A serine at the start of a helix marks the binding site on this target, a carrier domain-containing protein from Streptomyces. Beside it lies a hydrophobic patch with an acidic rim.

Target sequence: MKVSTQDQVAEVWRELLELDAVAVDQDFFELGGHSMLAVQVLYRLTEVTGVELALEDFFELGTIEEVAAELDRQRADRPAAELVFEGEL

Starting design, an 82-residue minibinder: SRERERARFERYIEFIIELFEDVKEAHEAGDDELFRLLARLLFRFMDRVLERYAGDPELGPILRKVADVVRRSIDELLREAQ

Folding the sequences together gives this model.
Amino acid sequence: MKVSTQDQVAEVWRELLELDAVAVDQDFFELGGHSMLAVQVLYRLTEVTGVELALEDFFELGTIEEVAAELDRQRADRPAAELVFEGEL
Amino acid sequence: SRERERARFERYIEFIIELFEDVKEAHEAGDDELFRLLARLLFRFMDRVLERYAGDPELGPILRKVADVVRRSIDELLREAQ
Repeated sequence: MKVSTQDQVAEVWRELLELDAVAVDQDFFELGGHSMLAVQVLYRLTEVTGVELALEDFFELGTIEEVAAELDRQRADRPAAELVFEGEL
Repeated sequence: SRERERARFERYIEFIIELFEDVKEAHEAGDDELFRLLARLLFRFMDRVLERYAGDPELGPILRKVADVVRRSIDELLREAQ
């Protein structure tokens, strides 16, 4: 089964913020996120998506849906050989 | 609006201070890898915010003073971590 970028980001939010469910349009910092959690989220997102999002971009984006869209945009701009293949099986 | 811009500026300052405290805590804990990572992230973040407010005659000078203090403090900690 193919996992969307938005689903991947939502899982990271739920895991690190210790929440059962999160709306994709709720701001990370309004949900209880802070600087150290933001850094942890970025590290985790790089691990699961293969795209390294800048902290300053994360800060301005703020929500699951905006972060996922930006990750997808940056993934599309990269040569294919640099991406971690999130395989269709 | 100017009110929204001041609120955004305050959010940036608050985040800078929070991250700066995290840098200091990592240093105090002896976690050199985390300390250096957080320091790099904070420097990059401050550079981007400084660029945003470079032309603002009210907020730019305030930010430059904050960034100067933070940089000097972290540079001192980096020398201690050698």

The binder's first helix runs past that serine, S35, and covers target F29, L55 and F59. Its second helix lies against target M36 and V39 and reaches the acidic E56 and D57. All structures and binding changes described here are computed predictions, with nothing measured at the bench.

## Mutant 1: D22Y

The predicted effect of D22Y on binding is unfavorable. In the starting design, D22 on helix 1 hydrogen-bonds to target S35 and the backbone of target M36. A bulky, neutral tyrosine probably cannot reproduce the bonds of a short carboxylate, although the mutant has no reliable pose to confirm this. The starting design remains the running best.

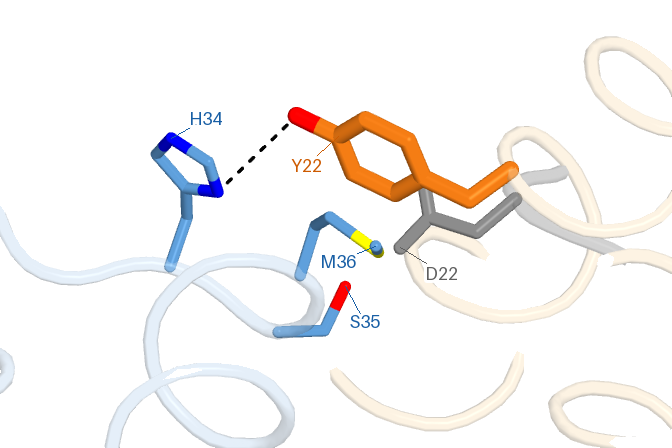
D22Y near target H34, S35 and M36, with the old side chain gray, the new one orange and target residues blue. Only one of the repeated predictions is pictured each time, with dashes for its possible hydrogen bonds; a bond that most other predictions lack is treated as absent in the text.

## Mutant 2: E25D and R44D

When E25D and R44D are introduced into the running best, predicted binding is essentially unchanged. Binder position 25 has no steady target contact with either acid. On helix 2, R44D removes a salt bridge to target E56, while binder Y12 gains a hydrogen bond to that same glutamate. The bridge appears dispensable or compensated for. Neither mutation is kept.

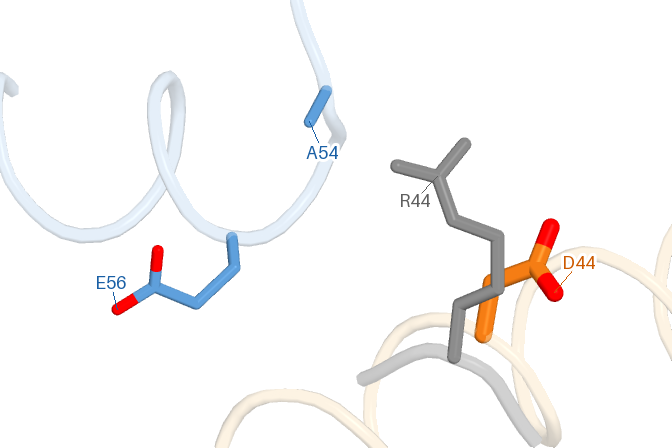
R44D beside target A54 and E56.

## Mutant 3: L38I and L41A

The L38I and L41A mutant is one to drop, as it is predicted to bind far worse. Both helix 2 leucines rest on target V39, and L38 also touches target M36. The mutant cannot be placed with confidence. Alanine may leave the valine uncovered, and isoleucine's branch near the backbone may fit poorly, but the two effects cannot be separated.

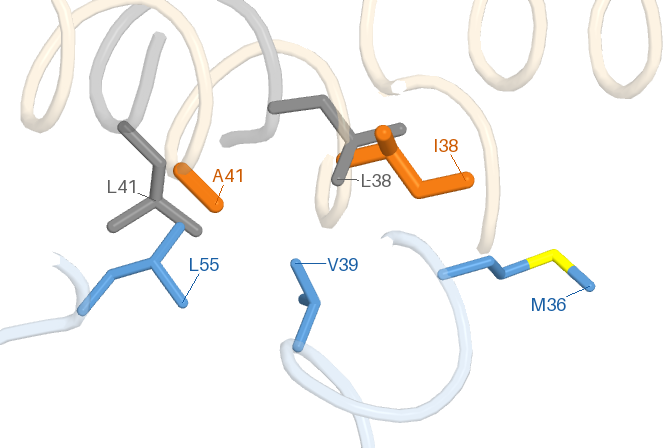
L38I and L41A with target M36, V39 and L55.

## Mutant 4: F15T and L34F

Consider F15T with L34F, a pair that greatly worsens modelled binding. Binder F15 reaches from helix 1 into the middle of the site, among target F29, S35, L55 and F59, while binder L34 leans on target M36. No dependable pose emerges for the mutant. Threonine is probably too small and polar to replace the ring, though the added bulk at position 34 may also contribute.

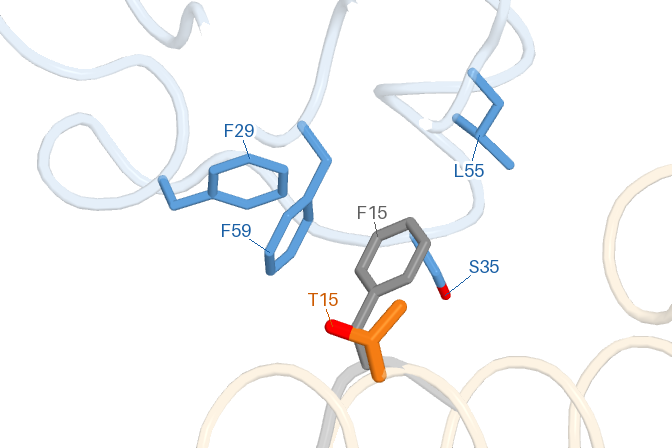
F15T, laid onto the earlier design's pose, among target F29, S35, L55 and F59.

## Mutant 5: L19I

With L19I included, the binder is expected to fall far short of the running best. L19 on helix 1 sits against target S35, and the isoleucine version has no well-defined binding mode. The two side chains match in size and are similarly hydrophobic, so shape is the likely issue: branching next to the backbone may not suit this close approach.

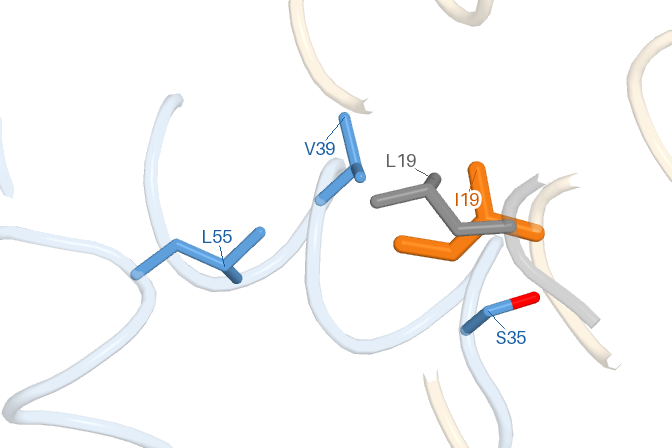
L19I next to target S35, V39 and L55.

## Mutant 6: D22Y and L41Y

The D22Y and L41Y mutant, set against the running best, is predicted to be a stronger binder. Where binder L41 touches only target V39, Y41 spreads across V39, L42 and L55. Binder Y22 gives up the aspartate's hydrogen bonds, lies against target H34 and M36, and hydrogen-bonds to the histidine. Target S35 gains hydrogen bonds from binder E18 and the backbone of binder L19, and binder Y12 gains one to target E56. Binder L34 loses target M36, and binder R44 loses its bridge to target E56.

Since D22Y alone is unfavorable in the predictions, L41Y makes the difference, plausibly by covering more of the hydrophobic patch. Whether Y22 helps in its company is untested. Both mutations enter the running best.

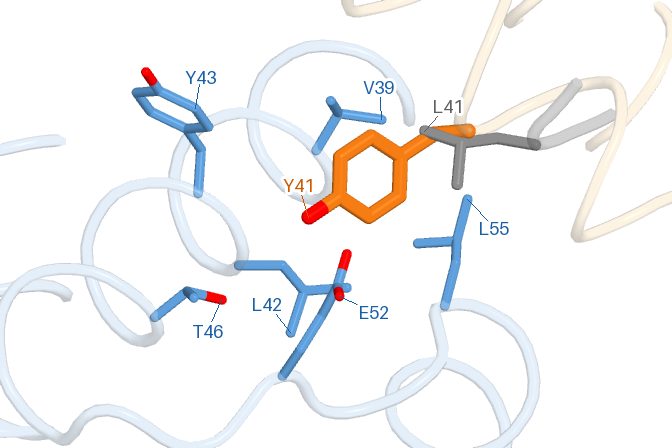
L41Y among target V39, L42, Y43, T46, E52 and L55.

## Mutant 7: E18K

The computed effect of E18K on binding is strongly unfavorable. E18 on helix 1 rests against target S35 and hydrogen-bonds to both its side chain and its backbone. The first turn of a helix exposes backbone NH groups and carries a partial positive charge, which suits a carboxylate. Lysine cannot accept such bonds, which may explain why the mutant finds no convincing pose.

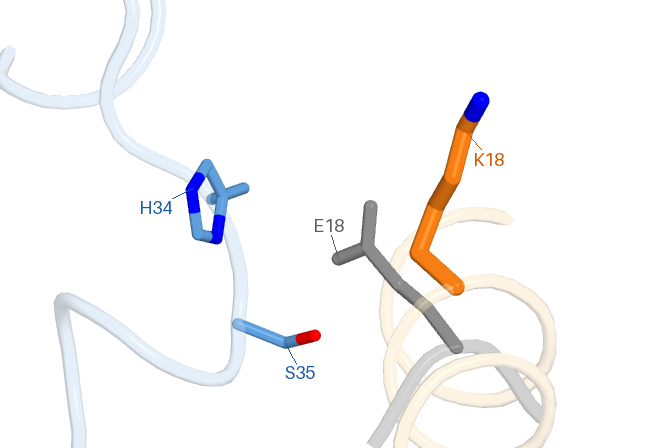
E18K beside target H34 and S35.

## Mutant 8: F15E

When F15E is introduced into the running best, predicted binding is severely weakened. The glutamate still touches target F59 but loses F29, S35 and L55. Binder Y12 also lets go of target E56 and F59, and a new salt bridge from binder R52 to target E60 does not make up for it. The likely cost is putting a charge where a ring covered nonpolar surface.

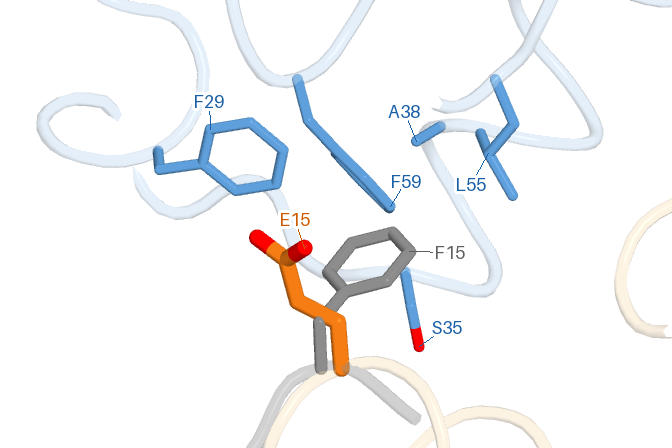
F15E among target F29, S35, A38, L55 and F59.

## Mutant 9: Y12W and Y22E

The Y12W and Y22E mutant is dropped, with far worse predicted binding. These tyrosines lie at opposite ends of helix 1's contact face. Y12 touches target F59 and hydrogen-bonds to E56 and E60, while Y22 covers target H34 and M36. Tryptophan lacks the hydroxyl and glutamate lacks the ring. Either loss could matter, and the mutant's placement is too uncertain to tell.

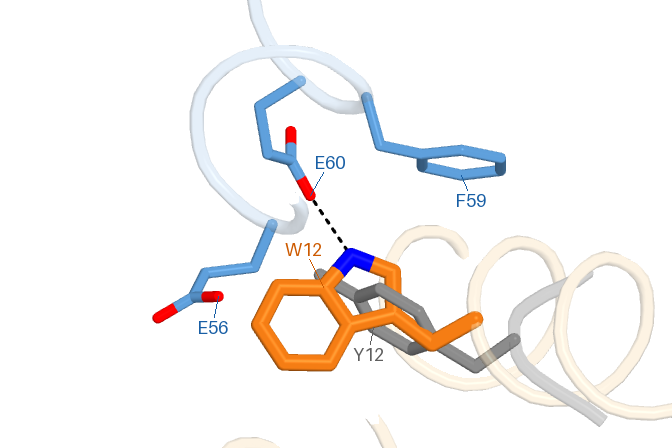
Y12W near target E56, F59 and E60.

## Mutant 10: E18S and F45I

Consider E18S with F45I, which together sharply reduce predicted binding. In the running best, E18 holds target S35, and F45 on helix 2 lies over target L55, E56 and F59. The mutant yields no trustworthy complex. Serine may be too short to keep the hydrogen bonds, and isoleucine offers no flat face, but neither can be singled out.

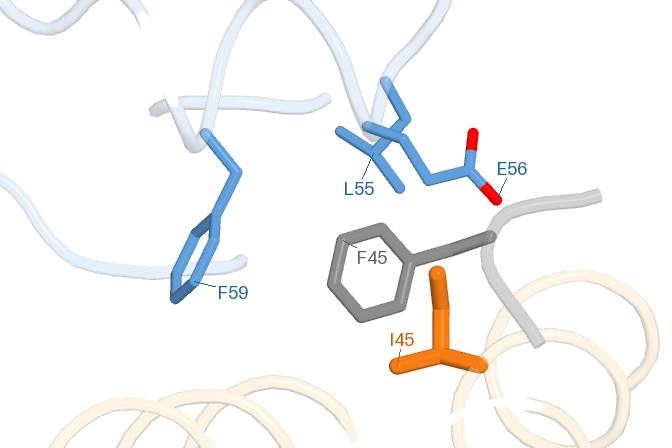
F45I against target L55, E56 and F59.

## Mutant 11: F45Y

As long as F45Y is included, the binder is expected to underperform the running best by a wide margin. The only addition is a hydroxyl on the ring that meets target L55, E56 and F59, yet the pose becomes unreliable. The ring's tip may sit where there is neither room nor a hydrogen-bond partner for a polar group.

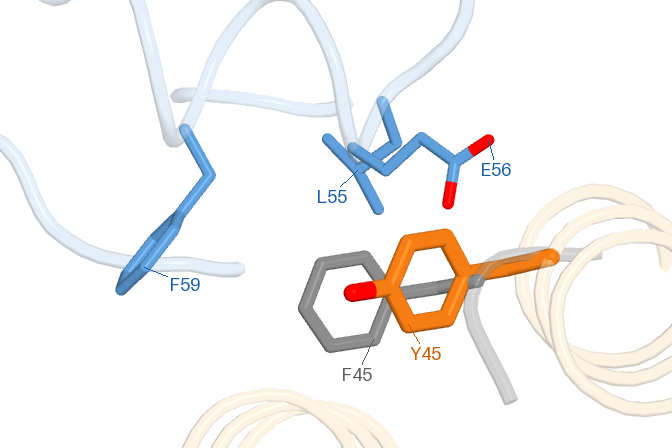
F45Y against target L55, E56 and F59.

## Mutant 12: E18R

The E18R mutant, set against the running best, is modelled as a much weaker binder, with no settled position on the target. Arginine is a good hydrogen-bond donor, but the backbone NH of target S35 needs an acceptor such as the original glutamate. Together with E18K, this suggests that a long polar side chain is not enough when its charge is positive.

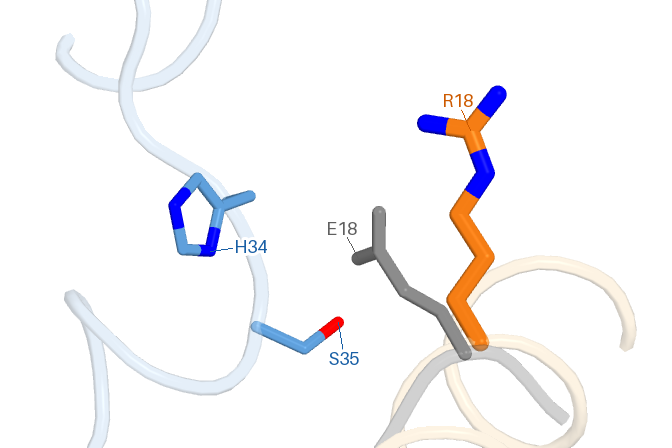
E18R beside target H34 and S35.

## Mutant 13: Y41V and R48M

For Y41V with R48M, the predicted effect on binding is heavily unfavorable. Valine probably cannot span target V39, L42 and L55 as the tyrosine does. Farther along helix 2, neutral methionine cannot make R48's salt bridges to target E56 and D57. The mutant has no credible pose, and the loss may come from the packing, the charge or both.

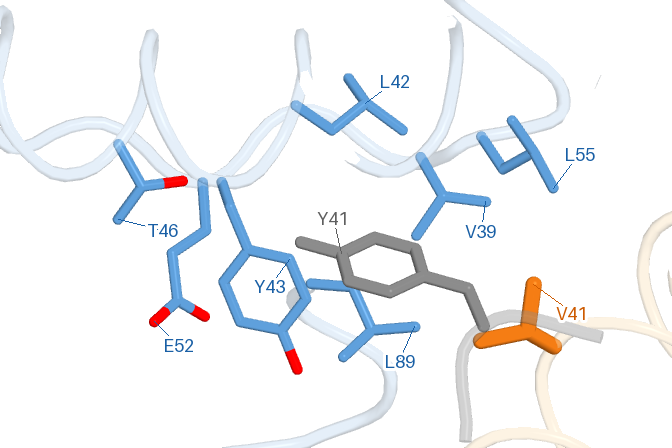
Y41V with nearby target residues including V39, L42, Y43 and L55.

## Mutant 14: Y22E and Y41H

When Y22E and Y41H are introduced, computed binding is greatly weakened and the binder's placement becomes uncertain. Glutamate removes the ring that lies against target H34 and M36. Histidine keeps a ring at binder position 41, but a smaller, more polar one that may suit target V39, L42 and L55 less well. Each mutation's share is unknown.

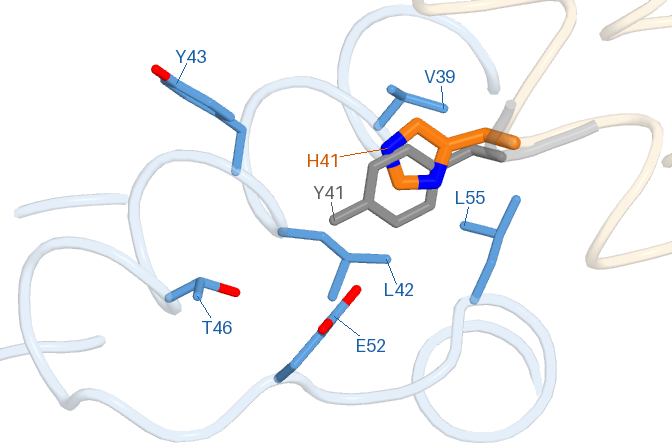
Y41H among target V39, L42, Y43, T46, E52 and L55.

## Mutant 15: L38F

The L38F mutant is a discard, predicted to bind the target far worse. Phenylalanine touches target M36 and V39 just as leucine does, and binder R40 even gains a salt bridge to target E52. The contacts therefore do not explain the result. One possibility is that the larger side chain keeps helix 2 from seating well.

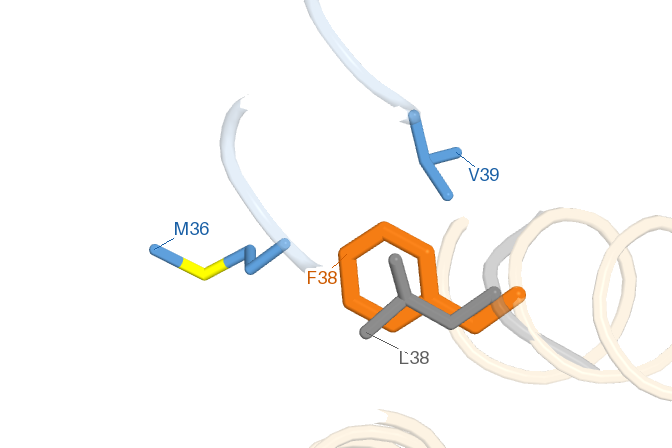
L38F facing target M36 and V39.

## Mutant 16: L38G

Consider L38G, which improves predicted binding. Glycine only grazes target M36 and V39, the leucine's partners, but other binder residues pick up contacts: L19 now meets target M36, and L34 meets target M36 and Q40. Binder Y22 loses its hydrogen bond to target H34.

Glycine usually costs helix stability, but here removing the side chain may let the target settle closer. That reading also fits the poor predictions for L38F and for the pair containing L38I. L38G joins D22Y and L41Y in the running best.

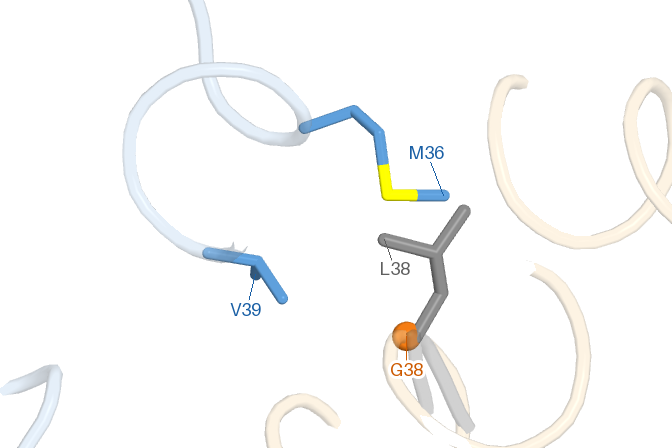
L38G facing target M36 and V39.

## Mutant 17: I62R

With I62R included, the binder is expected to track the running best closely. Position 62 is on the binder's third helix, and neither isoleucine nor arginine makes a lasting contact with the target. That probably explains why so large a chemical change has so little effect. The mutation is not carried forward.

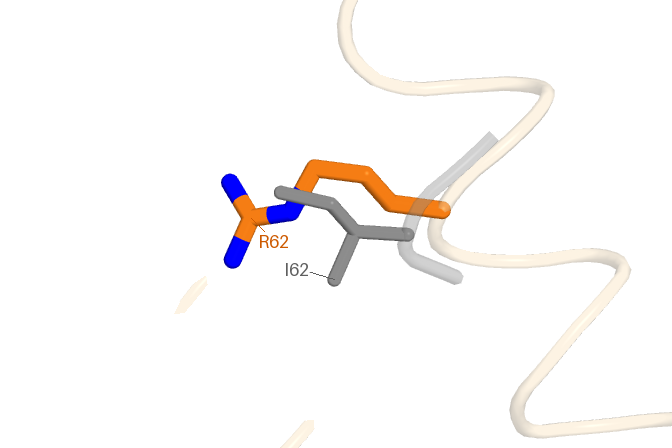
I62R, with no target residue close enough to be drawn.

## Mutant 18: F9S and V23I

The F9S and V23I mutant, set against the running best, is predicted to be an equivalent binder. Both positions are on helix 1 but outside its main contact face. Position 9 makes no consistent target contact before or after, and position 23 only brushes target M36 with either side chain. Neither mutation is kept.

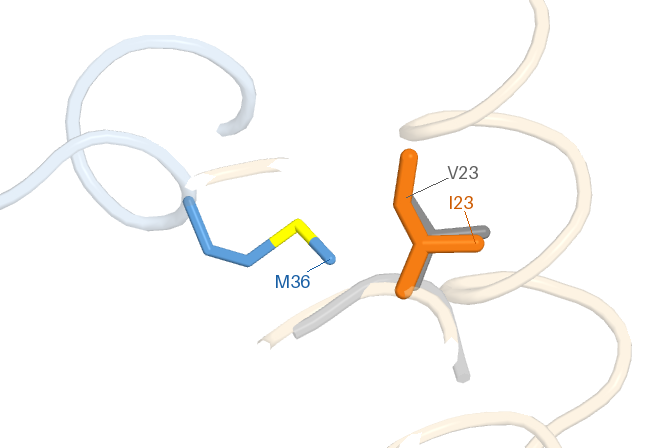
V23I near target M36.

## Mutant 19: E18G and L19F

For E18G with L19F, the modelled effect on binding is strongly unfavorable. Binder F19 keeps the leucine's packing against target S35, M36 and V39 and also reaches L55. However, binder positions 18 and 19 both lose their hydrogen bonds to target S35, which the glycine scarcely touches, and binder L37 comes away from target Y43. The wider packing apparently fails to offset these losses, though neither mutation is tested alone.

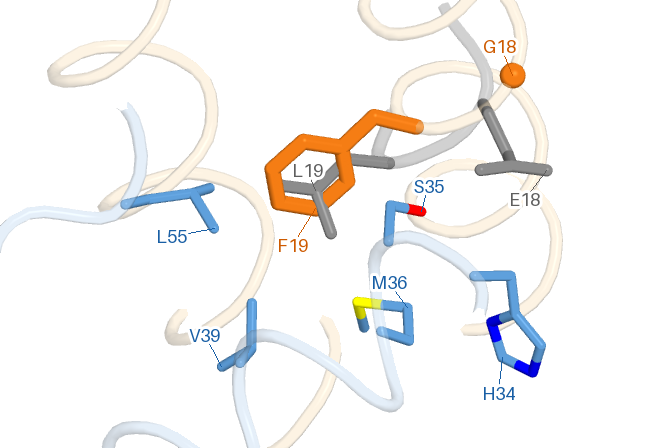
E18G and L19F with target H34, S35, M36, V39 and L55.

## What the target wants

The best design overall is mutant 16, which carries D22Y, L38G and L41Y. It has a confidently modelled interface and is predicted to bind far better than the starting design.

Final sequence: SRERERARFERYIEFIIELFEYVKEAHEAGDDELFRLGARYLFRFMDRVLERYAGDPELGPILRKVADVVRRSIDELLREAQ

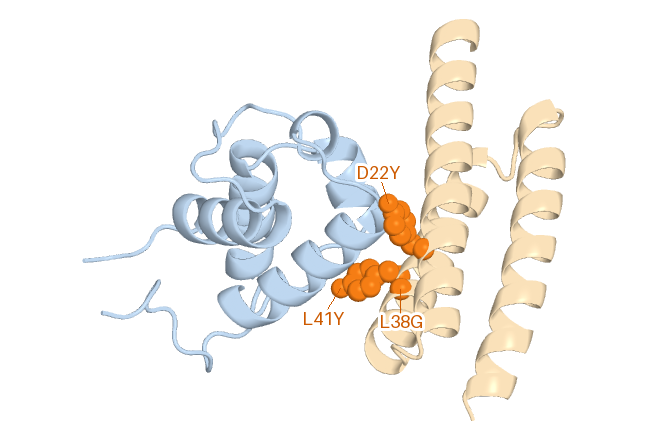
The final complex, with the target pale blue, the binder pale orange and the side chains that differ from the start as orange spheres.

The predictions favor aromatic cover for the target's hydrophobic patch: phenylalanine at binder positions 15 and 45 over target L55 and F59, and tyrosine at 41 across target V39, L42 and L55. At target S35, they favor a glutamate at binder position 18 to accept hydrogen bonds, with leucine beside it at 19. Around target M36, they favor glycine at binder position 38, with binder L19, Y22 and L34 supplying the packing. Y22 is supported only together with Y41.

Along the acidic rim, binder Y12 and R8 meet target E60, binder R48 bridges to target E56 and D57, and binder R40, R44 and R52 add salt bridges to target E52 or E56. These pairings make chemical sense, but no mutant isolates their value, and R44 appears replaceable in the starting design.

The predictions argue against a positive charge at binder position 18, an acid at 15, isoleucine at 19, a hydroxyl on the ring at 45 and added bulk at 38. Smaller side chains at 41 also fare poorly, though only paired mutations test them. The changes tried at positions 9, 23, 25 and 62 leave predicted binding about the same.